# A minibinder against an Asp23 family protein from Nocardia

The target was an Asp23 family protein from Nocardia, possibly a single domain of it. Its site comprised an exposed strand edge and neighboring helices and loops rich in leucine and proline.

Target sequence: MTADELIDRIVAAIDAVDGLRPTVPAGVALPDWVPRLGPHSAVDVAAEAVEIRVTATALPLPPLLDRLSAAVKEILAPTPWAAARLRIVVTDLDAGALDTTGRDDSRPAVS

Starting binder sequence: SYYSIYLYDADGNEIRIALIDKDDEEEAEEIMEELINAAKEEIKKYKEEGKLYYLEIIYEDDDN

The predicted pose of the binder on its target:
């Protein structure tokens, strides 16, 4: 498995976690036609470390990060990166996350 | 597992920094959830005021 194939599978794992999305470098307001800053830019693979950058669209974060970590570890396990440190970085909280408390704190009196 | 949170304004001033290095994963997640909620409130204020901020919430899984 190549690093590019690994990155593809990790991006798919991010997309599978409802509440997270890959962070495209948002410091640049890039047009949609700029293909070099796609979701693959959210994943950095090195011999001893894998870093993944995500934006949270929901809370609470710990269950989402646990799900992503577990999925990525399964992807890494049969590869040369099985022993790599996994680092997940949340770079922003999107509107969905800002409106969510992550517990039963929303207080709509649902009858 | 290790959690850390870094929140800075556009000038590089610290709004909130915390590092959580706990042997008990449940305790670390509980503390981290509280810190994330506090950061959320600061970010809401910055967004409402149109101010820039920089956020990194780091989760590092150190299971070798």
């Amino acid at each position: 498995m190549t690093a590019d194939e690994l990155i593809d599978r990790i991006v798919a794992a991010i997309d599978a976690v409802d509440g997270l999305r890959p962070t495209v470098p948002a410091g640049v307001a890039l047009p949609d036609w700029v293909p070099r800053l796609g979701p693959h830019s959210a994943v950095d693979v090195a011999a001893e470390a894998v870093e993944i950058r995500v934006t949270a669209t929901a809370l609470p974060l710990p269950p989402l990060l646990d799900r992503l970590s577990a999925a990525v570890k399964e992807i890494l396990a049969p590869t040369p990166w099985a022993a790599a440190r996994l680092r997940i970085v949340v770079t922003d909280l999107d509107a969905g996350a800002l409106d969510t408390t992550g517990r039963d704190d929303s207080r709509p009196a649902v009858s | 597992s290790y959690y850390s949170i870094y929140l800075y304004d556009a000038d590089g001033n610290e709004i909130r920094i915390a590092l959580i290095d706990k042997d008990d994963e449940e305790e670390a997640e509980e503390i981290m959830e509280e810190l994330i909620n506090a950061a959320k409130e600061e970010i809401k204020k910055y967004k409402e005021e149109g101010k820039l901020y920089y956020l990194e919430i780091i989760y590092e899984d150190d299971d070798n």

The 64-residue binder paired its third strand with the target's strand and laid its helix alongside. Every structure and outcome here was computed, and none was confirmed by experiment. Each mutant was built from the running best binder and compared with it.

## The helix face and terminal loop

The first mutant combined p.Ile36Val, p.Lys47Arg and p.Asp61Pro. Ile36 had touched target Leu59 and Leu61, and Lys47 target Leu98. Asp61, in the terminal loop, had formed a salt bridge with target Lys73 and hydrogen bonds with target Ser69 and the Leu86 backbone. The predicted effect on binding was favorable, and this became the running best.

Val36 kept the same partners, while Arg47 added a salt bridge to target Asp92 and a hydrogen bond to the target's Leu93 backbone. Pro61 rested against the aspartate's former partners without polar bonds, and binder Asp63 lost its bridge to target Lys73. Proline may have stiffened the loop, but no replacement was isolated.

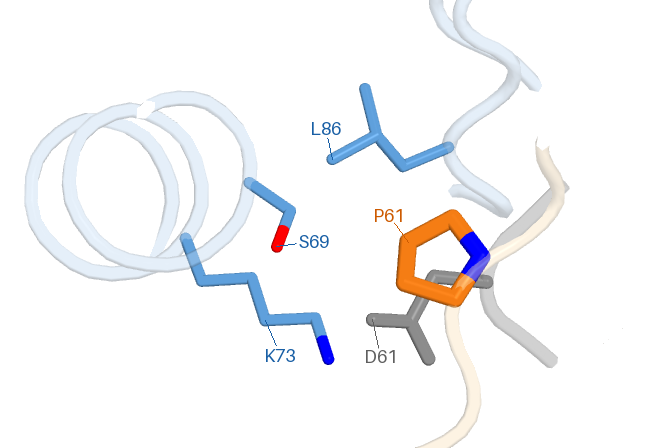
Binder p.Asp61Pro beside target Ser69, Lys73 and Leu86, with the old side chain gray, the new one orange and target residues blue. Dashes in these pictures mark polar contacts in a single prediction; only those that persist from model to model count as bonds in the text.

Next, p.Lys40Ala shortened a helix residue that had leaned on target Leu98. It probably left the modelled binder holding the target more tightly, and it was carried forward. Ala40 only grazed target Leu59, Leu93, Leu98 and Thr101, while binder Lys44 gained a hydrogen bond to that threonine. A small, uncharged side chain may have let the helix settle against this leucine-rich surface.

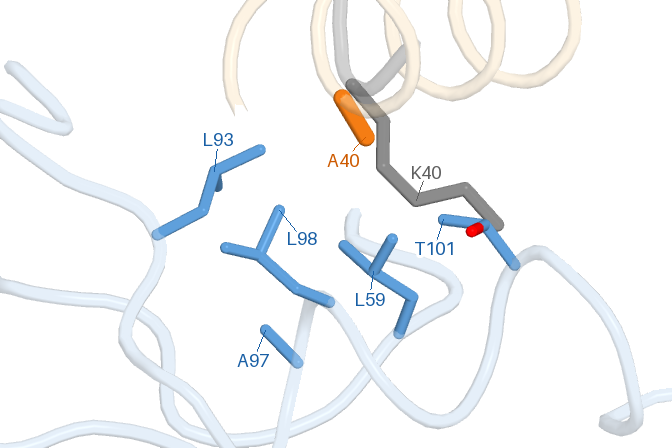
Binder p.Lys40Ala among target Leu59, Leu93, Ala97, Leu98 and Thr101.

## The paired strand

In the mutant with p.Glu33Phe, p.Lys44Phe and p.Ile57Glu, Glu33 had touched target Pro60, and Lys44 had hydrogen-bonded to target Leu98 and Thr101. Ile57, mid-strand, had contacted target Leu61 and Val90, pairing backbones with the latter. Comment attached to the trio: seemed to hurt predicted binding severely. The binder could not be placed reliably, so its contacts were unknown. A charge facing nonpolar residues at position 57 was one plausible cause.

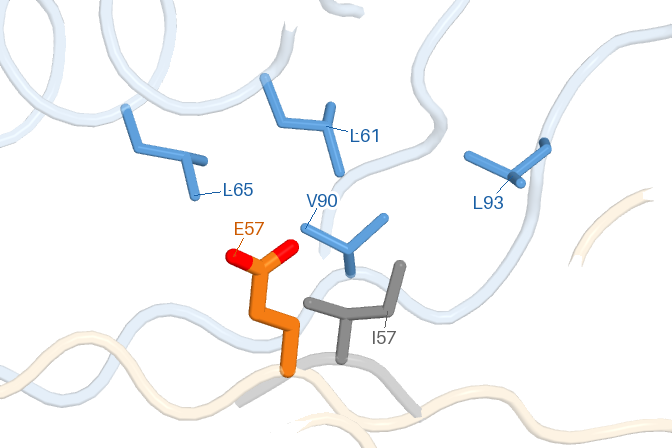
Binder p.Ile57Glu with target Leu61, Leu65, Val90 and Leu93.

The replacements p.Tyr53Arg, p.Glu56Leu and p.Ile57Leu all lay in the strand. Tyr53 had hydrogen-bonded to target Asp92, Glu56 had touched target Val89, and Ile57 had met target Leu61 and Val90. Their computed effect on binding was strongly detrimental. No dependable arrangement emerged. Leucine lacks the branching near the backbone that suits isoleucine to strands, though either companion could have been responsible.

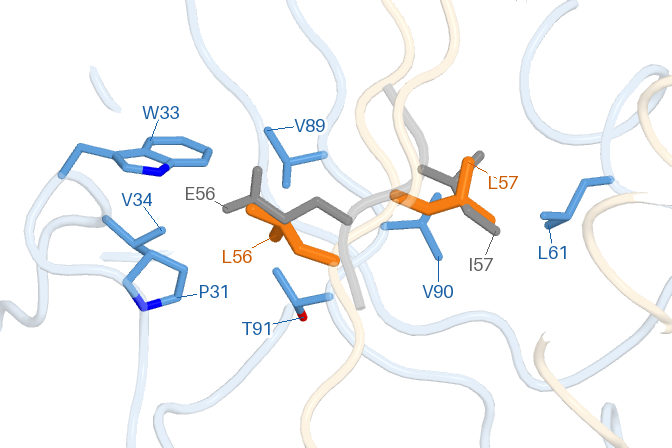
Binder p.Ile57Leu and p.Glu56Leu with target residues including Leu61, Val89, Val90 and Thr91.

Another mutant carried p.Glu33Thr, p.Ile57Met and p.Tyr59Glu. Glu33 had adjoined target Pro60, and Ile57 target Leu61 and Val90. Tyr59 had lain against target Leu65 and Ile88, hydrogen-bonding to target Asp66 and the Ile88 backbone. Probably, these left the modelled binder holding far less tightly. Its position was uncertain, but glutamate at 59 would be expected to lose nonpolar contact and repel target Asp66.

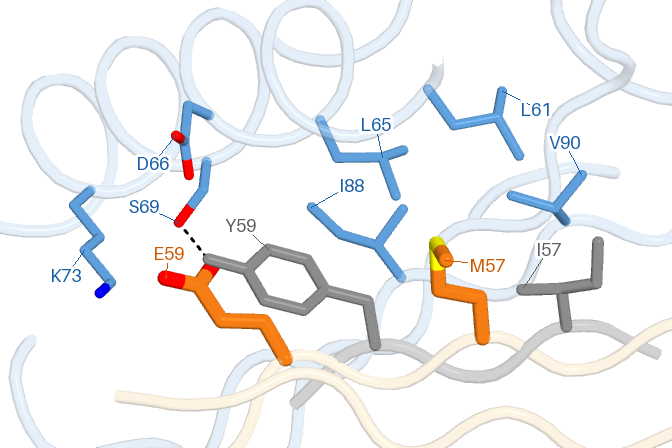
Binder p.Tyr59Glu and p.Ile57Met with target residues including Leu61, Leu65, Asp66, Ile88 and Val90.

Then came p.Ile57Phe, p.Glu60Gln and p.Asp63Met. Ile57 had faced target Leu61 and Val90, Glu60 had formed a salt bridge with target Arg87, and Asp63 had brushed target Arg85 and Leu86. Comment attached to this set: seemed to hurt predicted binding. Phe57 kept its partners and also reached target Leu65, Gln60 lost the bridge, and Met63 grazed target Arg85. Binder Asp62 gained a bridge to target Lys73. The lost charge pair or the ring's bulk may have outweighed the gains.

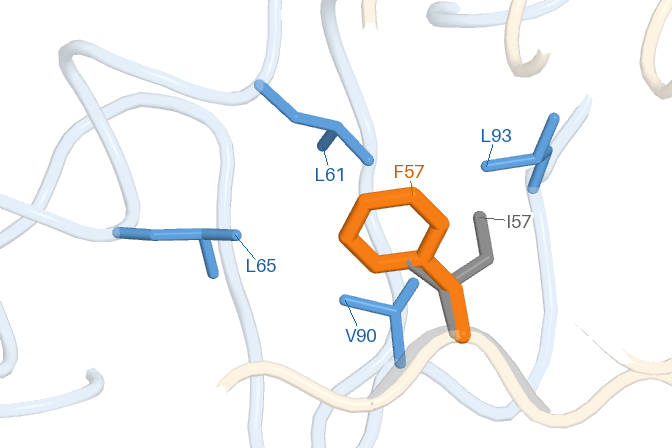
Binder p.Ile57Phe with target Leu61, Leu65, Val90 and Leu93.

Together, p.Glu56Tyr, p.Ile57Gly and p.Tyr59Arg changed strand residues that had covered target Val89, Leu61, Val90, Leu65 and Ile88. Their predicted effect on binding was heavily detrimental. The complex was too uncertain for contacts to be read. Glycine offers no side chain and tends to loosen strands, while arginine may have suited the nonpolar patch poorly.

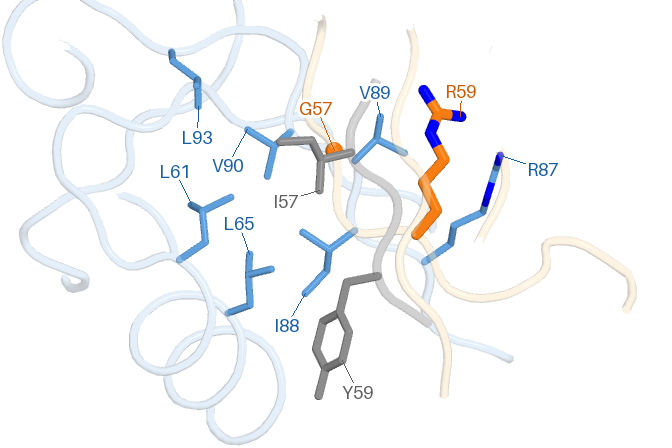
Binder p.Tyr59Arg and p.Ile57Gly, laid onto the earlier design's pose, with target residues including Leu61, Leu65, Ile88 and Val90.

## The helix and the sheet beside it

The running best, unchanged since p.Lys40Ala, next received p.Ile15Leu, p.Glu33Gln and p.Ala40Lys. Ile15, in the second strand, had made no lasting target contact. Glu33 had touched target Pro60, and Ala40 had skimmed the target's leucines and Thr101. The combination probably left the modelled binder holding less tightly.

Leu15 stayed off the interface, and Gln33 added contact with target Pro62 and a hydrogen bond to the target's Leu61 backbone. Lys40 returned to target Leu98, and binder Lys44 lost its bond to target Thr101. Lysine at 40 was the likeliest cause, since removing it alone had helped.

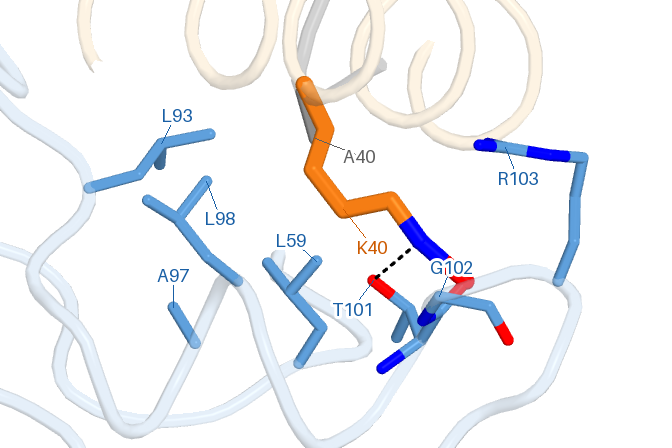
Binder p.Ala40Lys with target residues including Leu59, Leu93, Leu98 and Thr101.

On its own, p.Tyr59Phe removed the hydroxyl that had bonded to target Asp66. Comment attached to the replacement: seemed not to matter for predicted binding. Phe59 still lay against target Leu65 and Ile88 and kept the backbone pairing, suggesting that the hydroxyl was dispensable. The running best retained tyrosine.

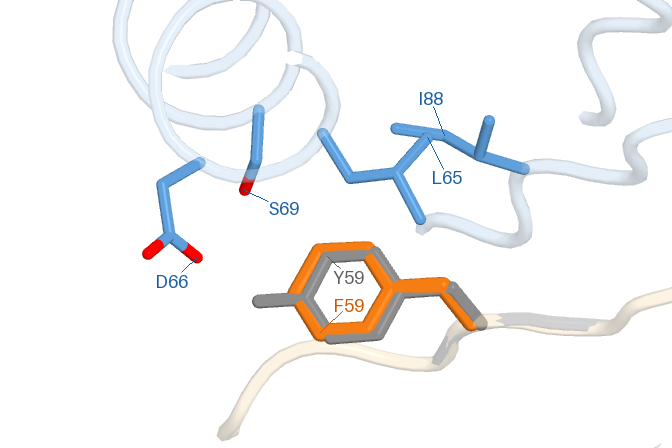
Binder p.Tyr59Phe with target Leu65, Asp66, Ser69 and Ile88.

The following mutant joined p.Asn37Ile, p.Leu55Ile and p.Ile57Val. On the helix, Asn37 had grazed target Leu59 and Thr101. On the strand, Leu55 had contacted target Thr91, Asp92 and Leu93, and Ile57 target Leu61 and Val90. The computed effect on binding was detrimental. Ile37 met target Thr101 and Val57 kept its partners, but Ile55 retained only target Asp92. Even these conservative changes may have thinned the packing along the strand.

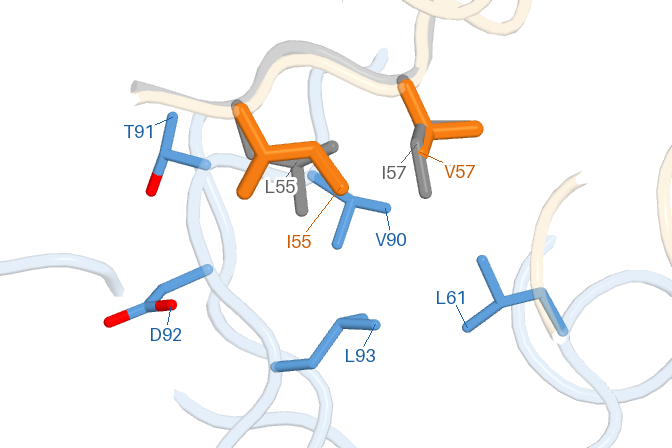
Binder p.Ile57Val and p.Leu55Ile with target Leu61, Val90, Thr91, Asp92 and Leu93.

Next, p.Glu49Gln accompanied p.Tyr59Phe. Glu49, on the helix, had no regular target partner, whereas Tyr59 had engaged target Leu65, Asp66 and Ile88. Probably, the pair left the modelled binder holding about as tightly, and it was not kept. Gln49 found no partner either, and Phe59 again gave up only the bond to target Asp66, apparently at little cost.

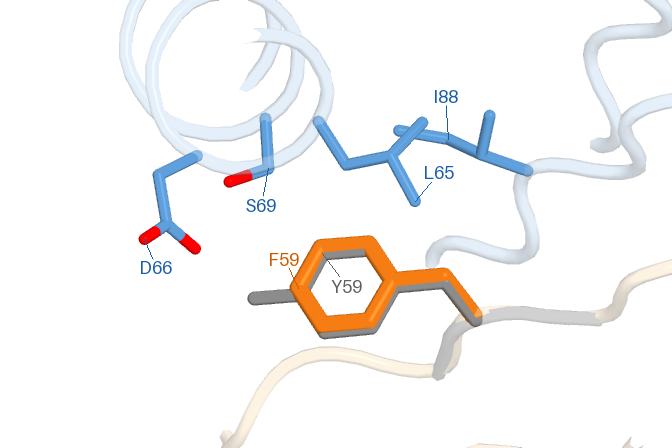
Binder p.Tyr59Phe beside target Leu65, Asp66, Ser69 and Ile88.

Another mutant grouped p.Arg16Leu and p.Ala18Gly with p.Tyr59Phe. Arg16 and Ala18, in the second strand, had made no persistent target contact, while Tyr59 had the partners just described. Comment attached to this group: seemed to help predicted binding. All three entered the running best. Leu16 and Gly18 remained off the interface and Phe59 behaved as before, so the contacts did not explain the gain. Since p.Tyr59Phe alone had been neutral, an indirect effect through the binder's fold was possible.

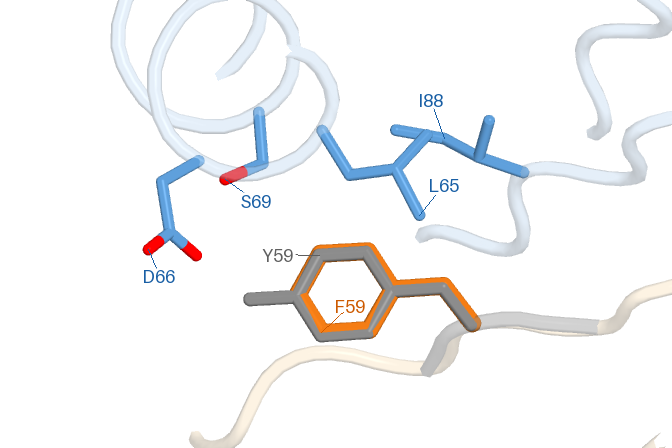
Binder p.Tyr59Phe shown with target Leu65, Asp66, Ser69 and Ile88.

## Around the target's prolines and strand edge

On the helix, p.Glu33Gln was paired with p.Arg47Lys. Glu33 had by now touched target Pro60 and Pro62, and Arg47 had bonded to target Asp92 and the Leu93 backbone while contacting target Leu98. The predicted effect on binding was favorable, and both were carried forward.

Gln33 added a hydrogen bond to the target's Leu61 backbone, whereas Lys47 kept only target Leu98. In the loop, binder Asp62 exchanged a backbone hydrogen bond to target Lys73 for a salt bridge and bonded to the target's Leu86 backbone, while binder Pro61 left target Ser69. The neutral amide may have suited the proline-flanked backbone better than a carboxylate, and arginine's extra bonds appeared unnecessary.

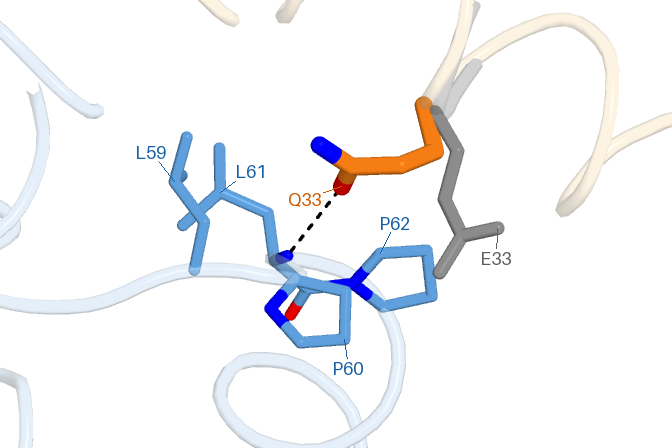
Binder p.Glu33Gln with target Leu59, Pro60, Leu61 and Pro62.

The next mutant held p.Asp23Tyr, p.Gln33Glu and p.Phe59Tyr. Asp23, in a loop, had no stable target contact, Gln33 had bonded to target Leu61, and Phe59 had touched target Leu65 and Ile88. These probably left the modelled binder holding less tightly. Tyr23 stayed off the interface and Tyr59 regained target Asp66, but Glu33 lacked the backbone bond, and binder Asp62 reverted to its earlier contacts. Position 33 was a reasonable suspect, though not isolated.

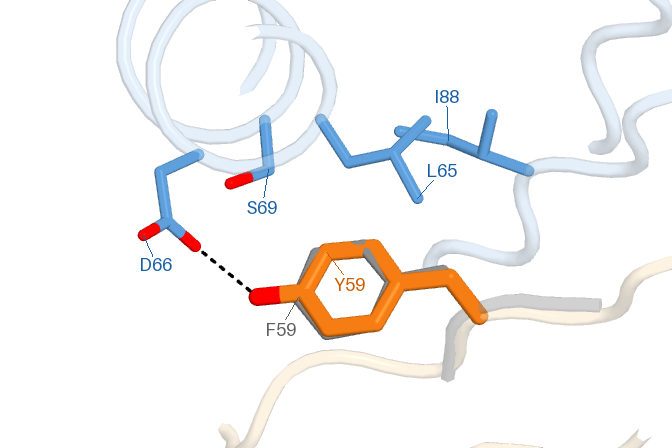
Binder p.Phe59Tyr with target Leu65, Asp66, Ser69 and Ile88.

The single replacement p.Ile58Val trimmed a strand residue that had rested on target Arg87 and Val89. Comment attached to it: seemed to matter little for predicted binding. Val58 reached the same partners, so the extra carbon apparently added little. Isoleucine stayed in the running best.

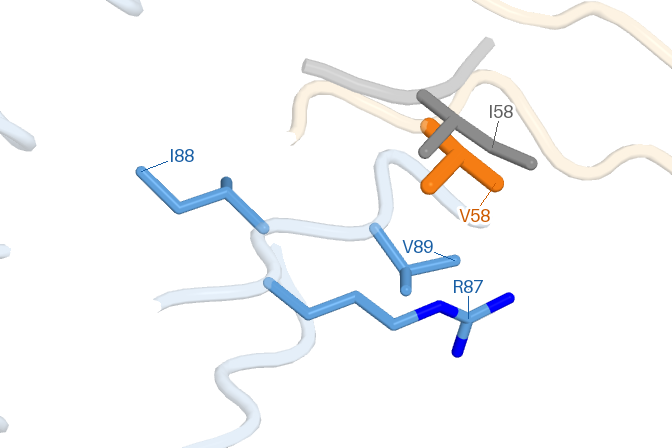
Binder p.Ile58Val with target Arg87, Ile88 and Val89.

One position along, p.Phe59Asp replaced the ring that had covered target Leu65 and Ile88. Its computed effect on binding was strongly detrimental. Asp59 preserved the backbone pairing but lost the nonpolar contacts and sat near target Asp66. Binder Asp62 also lost its bonds to target Lys73 and Leu86. Lost packing and repulsion between the acids probably both contributed.

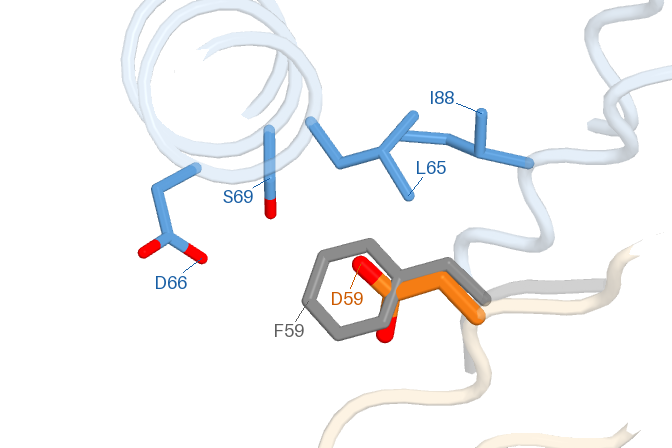
Binder p.Phe59Asp with target Leu65, Asp66, Ser69 and Ile88.

In the mutant with p.Glu29Val, p.Asn37Ala and p.Tyr53Trp, helix residue Glu29 had touched target Pro62 near the like-charged target Asp66. Asn37 had brushed target Leu59 and Thr101, and Tyr53 had hydrogen-bonded to target Asp92. Probably, the three left the modelled binder holding far less tightly.

Val29 kept the proline contact without the charge, Ala37 grazed target Thr101, and Trp53 scarcely reached target Asp92. Binder Gln33 and Asp62 also lost their polar bonds. Losing the tyrosine's contact may have outweighed any relief from repulsion, but the causes could not be separated.

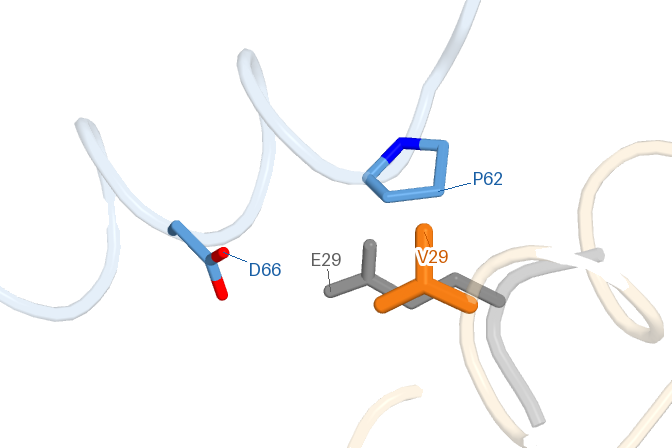
Binder p.Glu29Val with target Pro62 and Asp66.

The replacements p.Tyr3Thr and p.Gln33Val came together. Tyr3, in the first strand, had skimmed target Pro62 and Leu65, while Gln33 had engaged target Pro60, Leu61 and Pro62. Comment attached to the pair: seemed to hurt predicted binding. Thr3 made no lasting contact, Val33 kept only target Pro62, and among other shifts binder Asp62 lost its salt bridge. Valine's inability to make glutamine's hydrogen bond was a plausible reason.

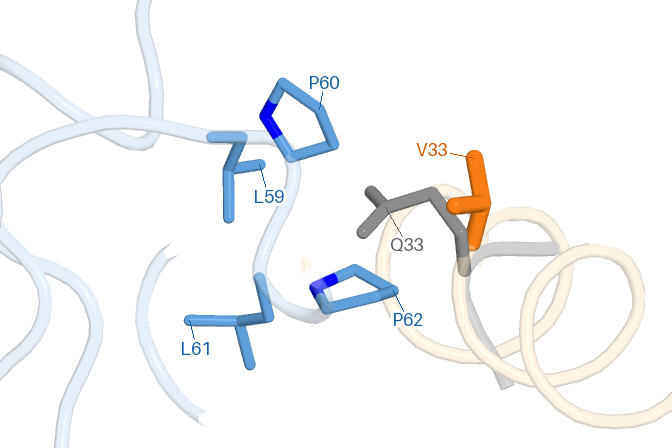
Binder p.Gln33Val with target Leu59, Pro60, Leu61 and Pro62.

## The whole interface

The overall best was the mutant that introduced p.Glu33Gln with p.Arg47Lys. Its interface was confidently modelled, and it was predicted to bind far better than the start. It carried p.Arg16Leu, p.Ala18Gly, p.Glu33Gln, p.Ile36Val, p.Lys40Ala, p.Tyr59Phe and p.Asp61Pro, with position 47 back at lysine.

Final binder sequence: SYYSIYLYDADGNEILIGLIDKDDEEEAEEIMQELVNAAAEEIKKYKEEGKLYYLEIIFEPDDN

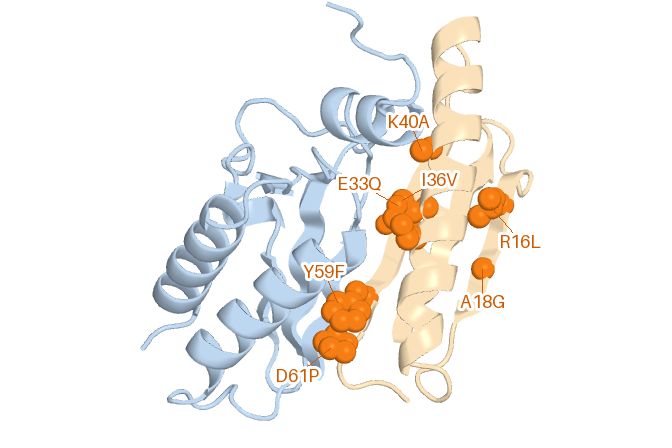
The final complex, with the target pale blue, the binder pale orange and side chains that differ from the start as orange spheres.

The predictions favored a binder strand paired with target Ile88 and Val90 and supported by well-fitted nonpolar side chains: Leu55, Ile57 and either phenylalanine or tyrosine at 59. Position 58 accepted isoleucine or valine. Around this core, binder Tyr53, Glu60 and Asp62 met target Asp92, Arg87 and Lys73, respectively, although none was tested alone.

On the binder's helix, they favored a small residue at 40, a nonpolar one at 36 against target Leu59 and Leu61, and Lys44 within reach of target Leu98 and Thr101. Glutamine at 33, bonding to the target's Leu61 backbone, also appeared useful, though only in combinations.

The clearest things to avoid, according to the predictions, were aspartate at binder position 59 and lysine at 40. They also argued against changing binder Ile57: every mutant that did so fared worse, although each carried other replacements too.